# Designing a nanobody against Kelch-like protein 5

The target is arthropod Kelch-like protein 5, possibly a single domain of it: MSKRRDGVGVGVVNGCLYALGGNDSSASNPNFSRFDCVERYDPKTDTWTMVAPMSVPRSEVGVCVLGDRLMAVGGYDGQQCLTLVEAYDPHLNEWEPVAPLKTGRAGLCVAVVKNLTQ

The starting nanobody, numbered sequentially along its chain: QVQLQESGGGLVQAGGSLRLSCAASAALSDFDVVGWYRQAPGKERAAAAAASLSGRTAAADSVKGRFTISRDNAKNTVYLQMNSLKPEDTAVYYCAAFDLSGGPKVYWGQGTQVTVSS

A model of the two together, with the target as the first chain:
Amino acid sequence: MSKRRDGVGVGVVNGCLYALGGNDSSASNPNFSRFDCVERYDPKTDTWTMVAPMSVPRSEVGVCVLGDRLMAVGGYDGQQCLTLVEAYDPHLNEWEPVAPLKTGRAGLCVAVVKNLTQ
Amino acid sequence: QVQLQESGGGLVQAGGSLRLSCAASAALSDFDVVGWYRQAPGKERAAAAAASLSGRTAAADSVKGRFTISRDNAKNTVYLQMNSLKPEDTAVYYCAAFDLSGGPKVYWGQGTQVTVSS
Repeated sequence: MSKRRDGVGVGVVNGCLYALGGNDSSASNPNFSRFDCVERYDPKTDTWTMVAPMSVPRSEVGVCVLGDRLMAVGGYDGQQCLTLVEAYDPHLNEWEPVAPLKTGRAGLCVAVVKNLTQ
Repeated sequence: QVQLQESGGGLVQAGGSLRLSCAASAALSDFDVVGWYRQAPGKERAAAAAASLSGRTAAADSVKGRFTISRDNAKNTVYLQMNSLKPEDTAVYYCAAFDLSGGPKVYWGQGTQVTVSS
């Protein structure tokens, strides 16, 4: 049986791990099996907390940190590679859209990751 | 029961390098995220670096550019390459593996001491 939350994004902010989106590879319809959820792991308390979700479900989302904000960059929604970029503020527990990518296309979103790192 | 065992810690001079290894008793593909955590004297355990199954990585700002997490699925081993070490990197380093399916679950190693002398 395939693992759930395939292609989850990861980020580290203020000592906590964030897990973003992903895909339930066991879902009967793979085009509609992506998650918008974001979970925070606090090693101090050994707890996972569901925080504010992203605006759309996506897998293979790029993650980086700018200041104290967690950036969710592109990804794959089951039909296309996204240009959407959102920023999460841990103090407000809110996402806001920011300037999108020029290109959201990648072979199954692997190429989107390569474009971001070039 | 999943077991994680760290190795490669020790005493190193500031500016030096160490490579930590974490051997897993289960396939790394059974975990959605693997990572390294550290607990400095008198401090709380905090995330240092993490990697997803697809190879995406994250690092805390304090180690970004100096620490690189990697994985070797054939050997079921997670690595942490630590370069340009500073005295403030002195800590017990713990390997962790995360299963996000169902209820989230974390598996911890026993820890390995890294001491950076000035």

All structures and binding effects described here are predicted by computation rather than measured in a laboratory.

## Step 1

Problem: The starting nanobody is the first baseline. What does the mutation A58M in its CDR2 do?

Solution: A58M is predicted to weaken binding greatly. The alanine rests against target strand residues V10 and G11, whereas the methionine variant cannot be placed reliably. There is probably room here only for a small side chain.

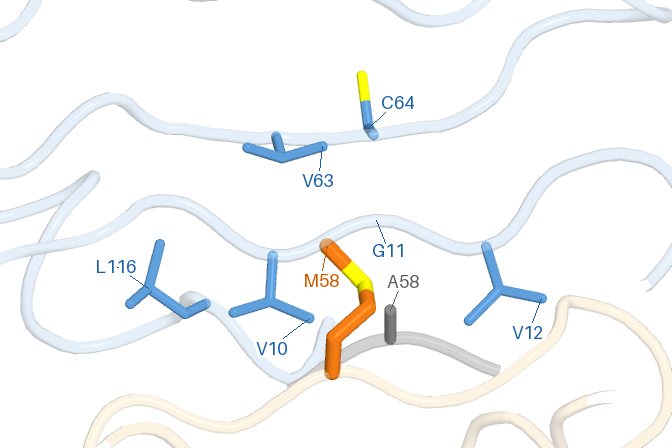
A58M beside target V10, G11 and V12, with the old side chain gray, the new one orange and target residues blue. Each close-up shows one of several predicted models, with close polar atoms joined by dashes; the text counts only contacts that most of the models share.

## Step 2

Problem: How does the nanobody fare with R56L in CDR2?

Solution: Predicted affinity is lower, so R56 stays. The arginine forms a salt bridge with target E60 and a hydrogen bond to its backbone. A leucine side chain can make neither, and the variant has no dependable binding geometry, suggesting that this position prefers a polar residue.

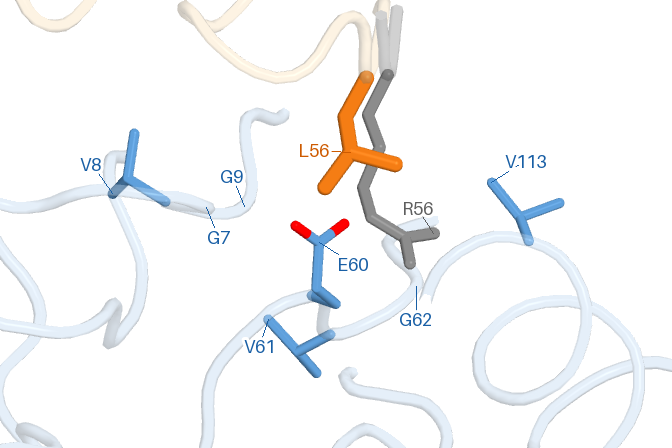
R56L near target V8, G9, E60 and V61.

## Step 3

Problem: What follows from L28Y in CDR1?

Solution: L28Y is predicted to be neutral and is not kept. Neither residue makes lasting contact with the target, which may explain the tolerance. Nanobody S52 loses its contact with target V8 at no evident cost.

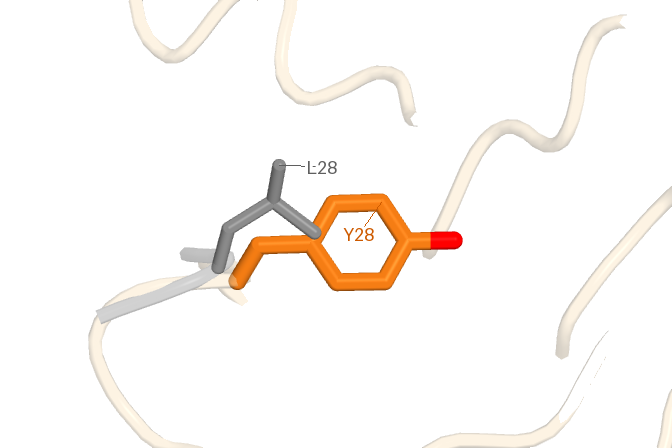
L28Y, with no target residue close enough to draw.

## Step 4

Problem: What happens when S29W in CDR1 accompanies R56L?

Solution: The pair is expected to hurt badly, and the baseline stands. Nanobody S29 has no stable target contact to lose, but leucine again removes the bonds to target E60, and no reliable complex emerges. The drop exceeds that of R56L alone, so the bulky tryptophan probably adds a penalty.

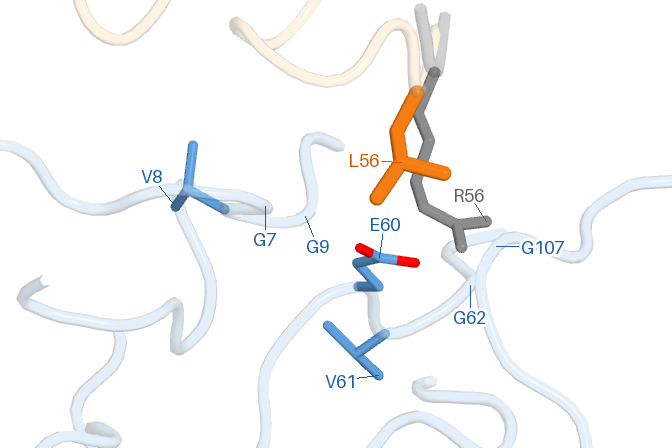
R56L with target G7, V8, E60 and G62.

## Step 5

Problem: How do D32Y and V33T, both in CDR1, affect binding?

Solution: Predicted affinity is much lower, and both are dropped. In the baseline, nanobody D32 grazes target R4, R5 and V8, while V33 lies against target V10. The variant's position is uncertain. Losing a negative charge near arginines could matter, as could putting a hydroxyl into a hydrophobic contact, but the effects cannot be separated.

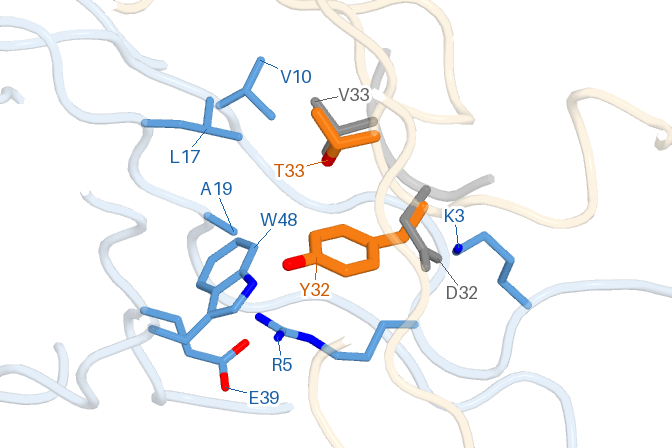
D32Y and V33T among target R5, V10, L17 and W48.

## Step 6

Problem: What is the effect of P104H in CDR3?

Solution: P104H is predicted to boost binding greatly and joins the baseline. Proline only leans on target W48. Histidine keeps that contact, and also touches and hydrogen-bonds to target E39, while its backbone bonds to W48. A compact polar ring seems well suited to a site where an acid adjoins an aromatic residue, and removing proline's constraint may help the backbone settle.

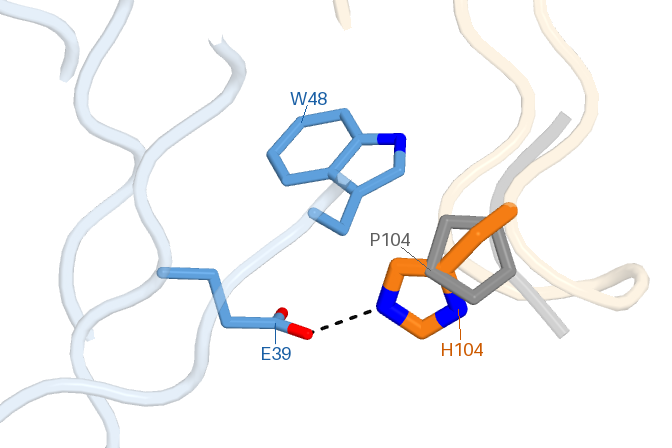
P104H beside target E39 and W48.

## Step 7

Problem: What does H104W do to this baseline?

Solution: It is predicted to be strongly deleterious, so histidine stays. Tryptophan still lies against target E39 and W48, but the hydrogen bonds to both disappear, and nanobody V33 loses contact with target L17. Ring packing alone apparently cannot replace those bonds.

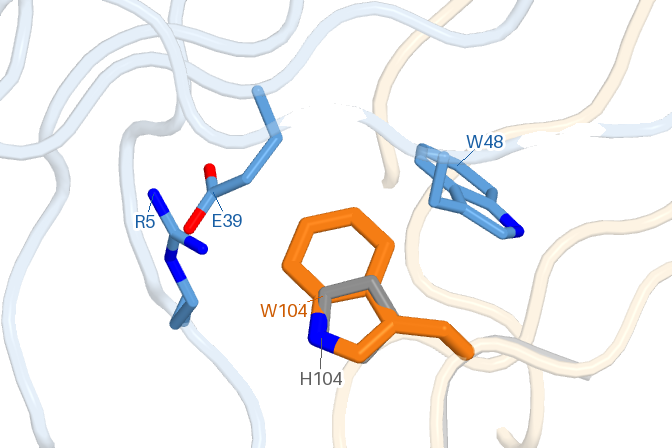
H104W with target R5, E39 and W48.

## Step 8

Problem: How does A50G in CDR2 compare with the baseline?

Solution: A50G is predicted to diminish binding and is set aside. Both residues only skim target V10 and L17, and nanobody Y37 and L53 even gain contacts with target Y41 and R4, respectively. The contacts do not explain the loss, though glycine may loosen the local backbone.

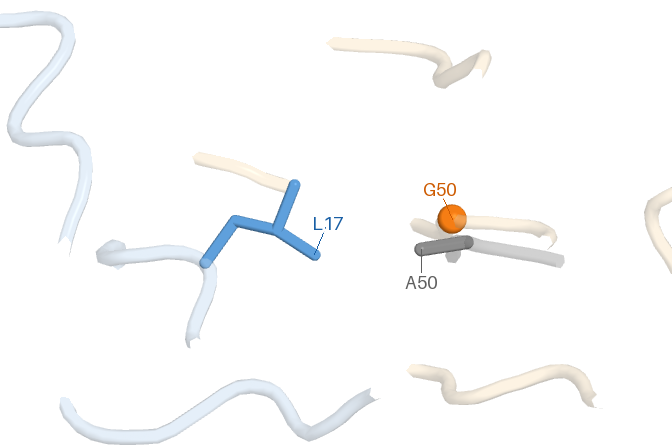
A50G near target L17.

## Step 9

Problem: What comes of combining H104F and V106I in CDR3?

Solution: Predicted affinity is far lower, leaving the baseline unchanged. Phenylalanine touches target E39 and W48 without histidine's hydrogen bonds, while isoleucine keeps the contact with target Y41 and adds W48. Gains elsewhere, including a salt bridge from nanobody D32 to target R4, do not compensate. The resemblance to H104W points to the missing hydrogen bonds, although V106I may contribute.

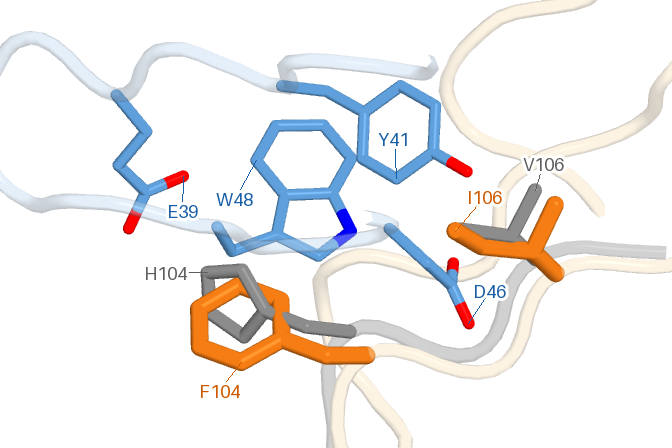
H104F and V106I beside target E39, Y41, D46 and W48.

## Step 10

Problem: Does S29G in CDR1 alter binding?

Solution: Predicted affinity is essentially unchanged, and serine remains. Either residue merely brushes target R4, so the serine hydroxyl appears to add little in this baseline.

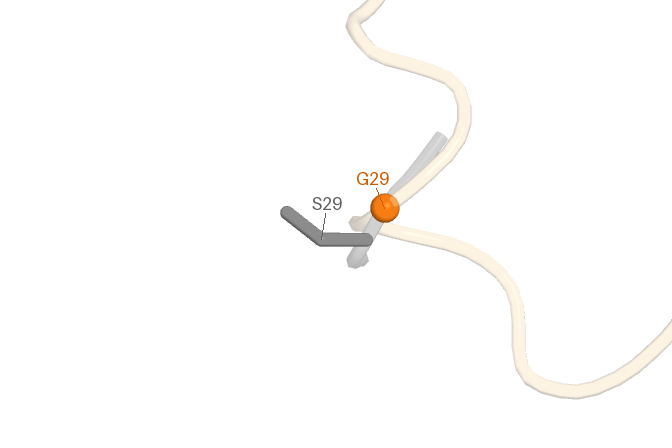
S29G, with no target residue near enough to show.

## Step 11

Problem: How does the nanobody respond to V33R in CDR1 with F98M in CDR3?

Solution: The pair is predicted to weaken binding severely and is discarded. Nanobody V33 covers target V10 and L17, and F98 nestles against target L17, Y41 and W48. The variant has no trustworthy placement. This hydrophobic patch plausibly suits neither a charged arginine nor the loss of an aromatic ring, but neither mutation is tested alone.

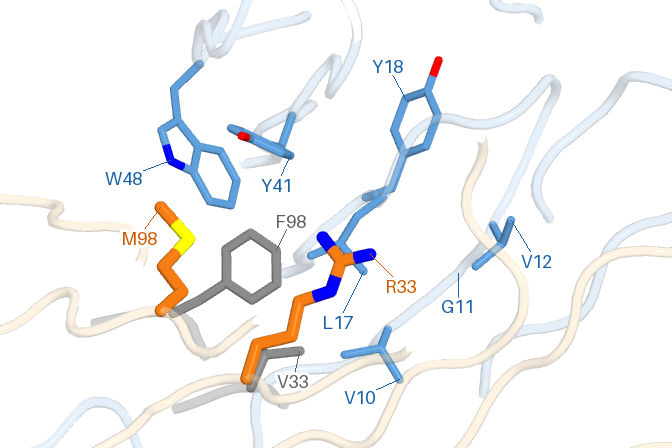
V33R and F98M, laid onto the earlier design's pose, with target V10, L17, Y41 and W48.

## Step 12

Problem: What does S54Q in CDR2 do?

Solution: S54Q is expected to make little difference and is not adopted. Serine barely reaches target G7 and E60. The longer glutamine meets target D6 and G7 and hydrogen-bonds to the G7 backbone. The cost of ordering a flexible side chain may offset these contacts.

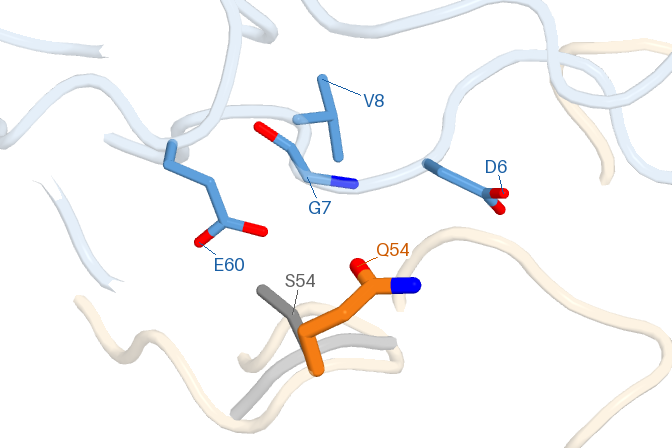
S54Q near target D6, G7, V8 and E60.

## Step 13

Problem: How does L53M in CDR2 fare?

Solution: It is predicted to be neutral, so the baseline holds. Leucine has no persistent target contact, whereas methionine lies against target R4. A nonpolar touch on this charged loop seems to be worth little.

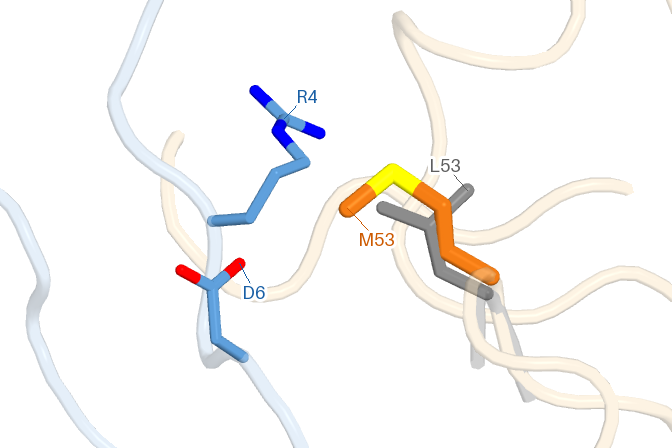
L53M beside target R4 and D6.

## Step 14

Problem: What happens with R56S in CDR2 and V106T in CDR3 together?

Solution: The pair is predicted to strengthen binding, and both enter the baseline. Going into this step, nanobody R56 no longer bridges to target E60 and only grazes V10, V61, G62 and G107. Serine sits against target G9 and hydrogen-bonds to the V10 backbone. Threonine preserves valine's contact with target Y41 and adds a hydrogen bond to D46.

Among other shifts, nanobody S52 bonds to the target V8 backbone, while nanobody V33 loses target L17. Small hydroxyl side chains appear to suit both mutated sites, though neither can take the credit alone.

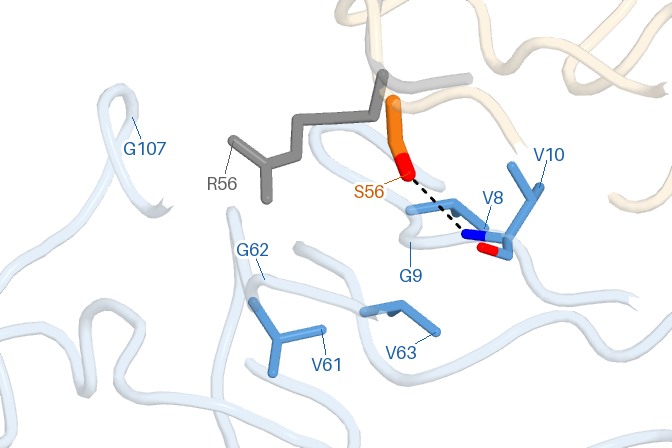
R56S with target V8, G9, V10 and V61.

## Step 15

Problem: What is the result of V33L in CDR1 plus A51F in CDR2?

Solution: Together they are expected to hurt, and neither is kept. Leucine trades valine's contact with target V10 for W48, and phenylalanine loses alanine's faint touch on V10. Nanobody W108 gains a hydrogen bond to target Y41, but S101 and T106 lose theirs to the target R5 backbone and D46. The added bulk may shift the fit.

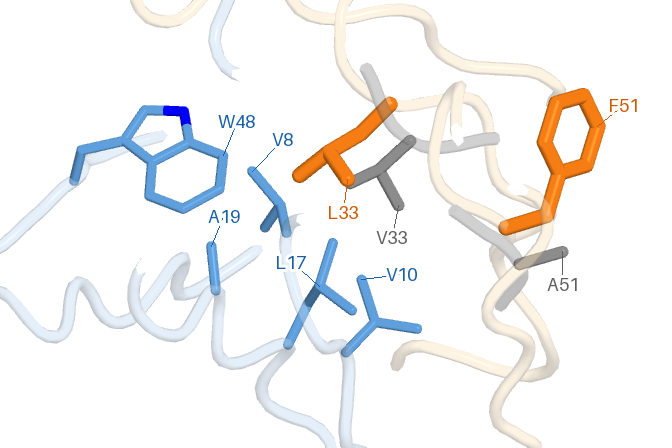
V33L and A51F among target V8, V10, L17 and W48.

## Step 16

Problem: How do L53R in CDR2 and D99Q in CDR3 affect binding?

Solution: Predicted affinity is higher, and this variant becomes the baseline. Unlike leucine, arginine engages the target, forming a salt bridge with D6 and lying against R4 despite their like charges. Nanobody position 99 has no steady contact before or after. Nanobody D32 and L100 gain packing against target R5, although the salt bridge from nanobody E44 to target K44 is lost. The bridge to D6 is a plausible cause, but an indirect effect of D99Q remains possible.

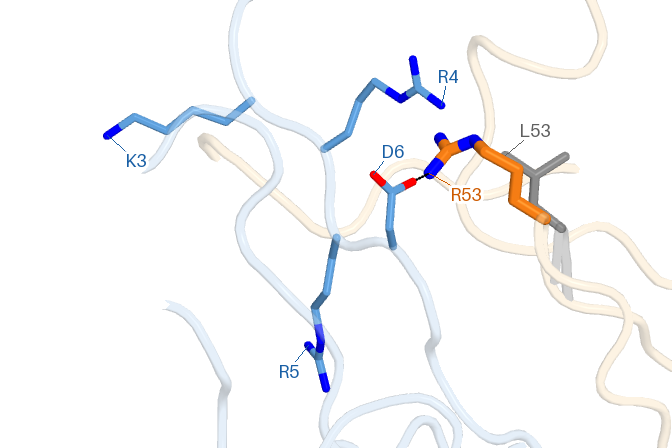
L53R beside target K3, R4, R5 and D6.

## Step 17

Problem: What do S29A and D32N in CDR1 do together?

Solution: They are predicted to diminish binding and are rejected. Nanobody position 29 stays peripheral, brushing target S2 instead of R4. Asparagine retains aspartate's hydrogen bond to the target R5 backbone but loses the packing there, and nanobody A50 and S52 lose packing against target L17 and V8. A negative charge may be useful beside this basic loop, though D32N is not tested alone.

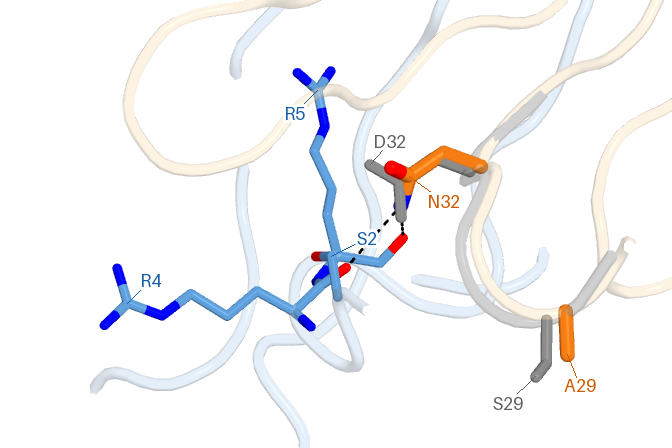
D32N and S29A near target S2, R4 and R5.

## What this target wants from a binder

The best design is the baseline from step 16, carrying L53R, R56S, D99Q, P104H and V106T. Its predicted affinity is much higher than the starting nanobody's, and its interface is modelled with confidence.

Final sequence: QVQLQESGGGLVQAGGSLRLSCAASAALSDFDVVGWYRQAPGKERAAAAAASRSGSTAAADSVKGRFTISRDNAKNTVYLQMNSLKPEDTAVYYCAAFQLSGGHKTYWGQGTQVTVSS

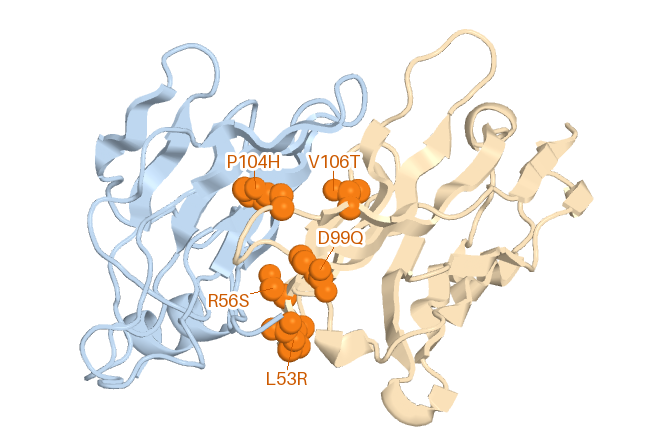
The whole final complex, with the target pale blue, the nanobody pale orange and side chains that differ from the start as orange spheres.

The predictions favor a hydrophobic center. Nanobody F98 covers target L17, Y41 and W48, supported by nanobody V33 on target V10 and by framework Y37 and W108 on target Y41. Alanine is preferred to methionine at nanobody position 58 and to glycine at 50.

Around that center, they favor well-placed polar groups. The clearest is histidine at nanobody position 104, which hydrogen-bonds to target E39 and rests on W48. Paired mutations also support small hydroxyl side chains at 56 and 106, arginine at 53 facing target D6, and aspartate at 32 beside target R5.

The predictions argue against large hydrophobic rings at nanobody position 104 and leucine at 56. Less certainly, they disfavor polarity at 33, extra bulk at 33 and 51, and loss of the ring at 98. Added contact alone, as with nanobody M53 or Q54, is not enough to raise predicted affinity.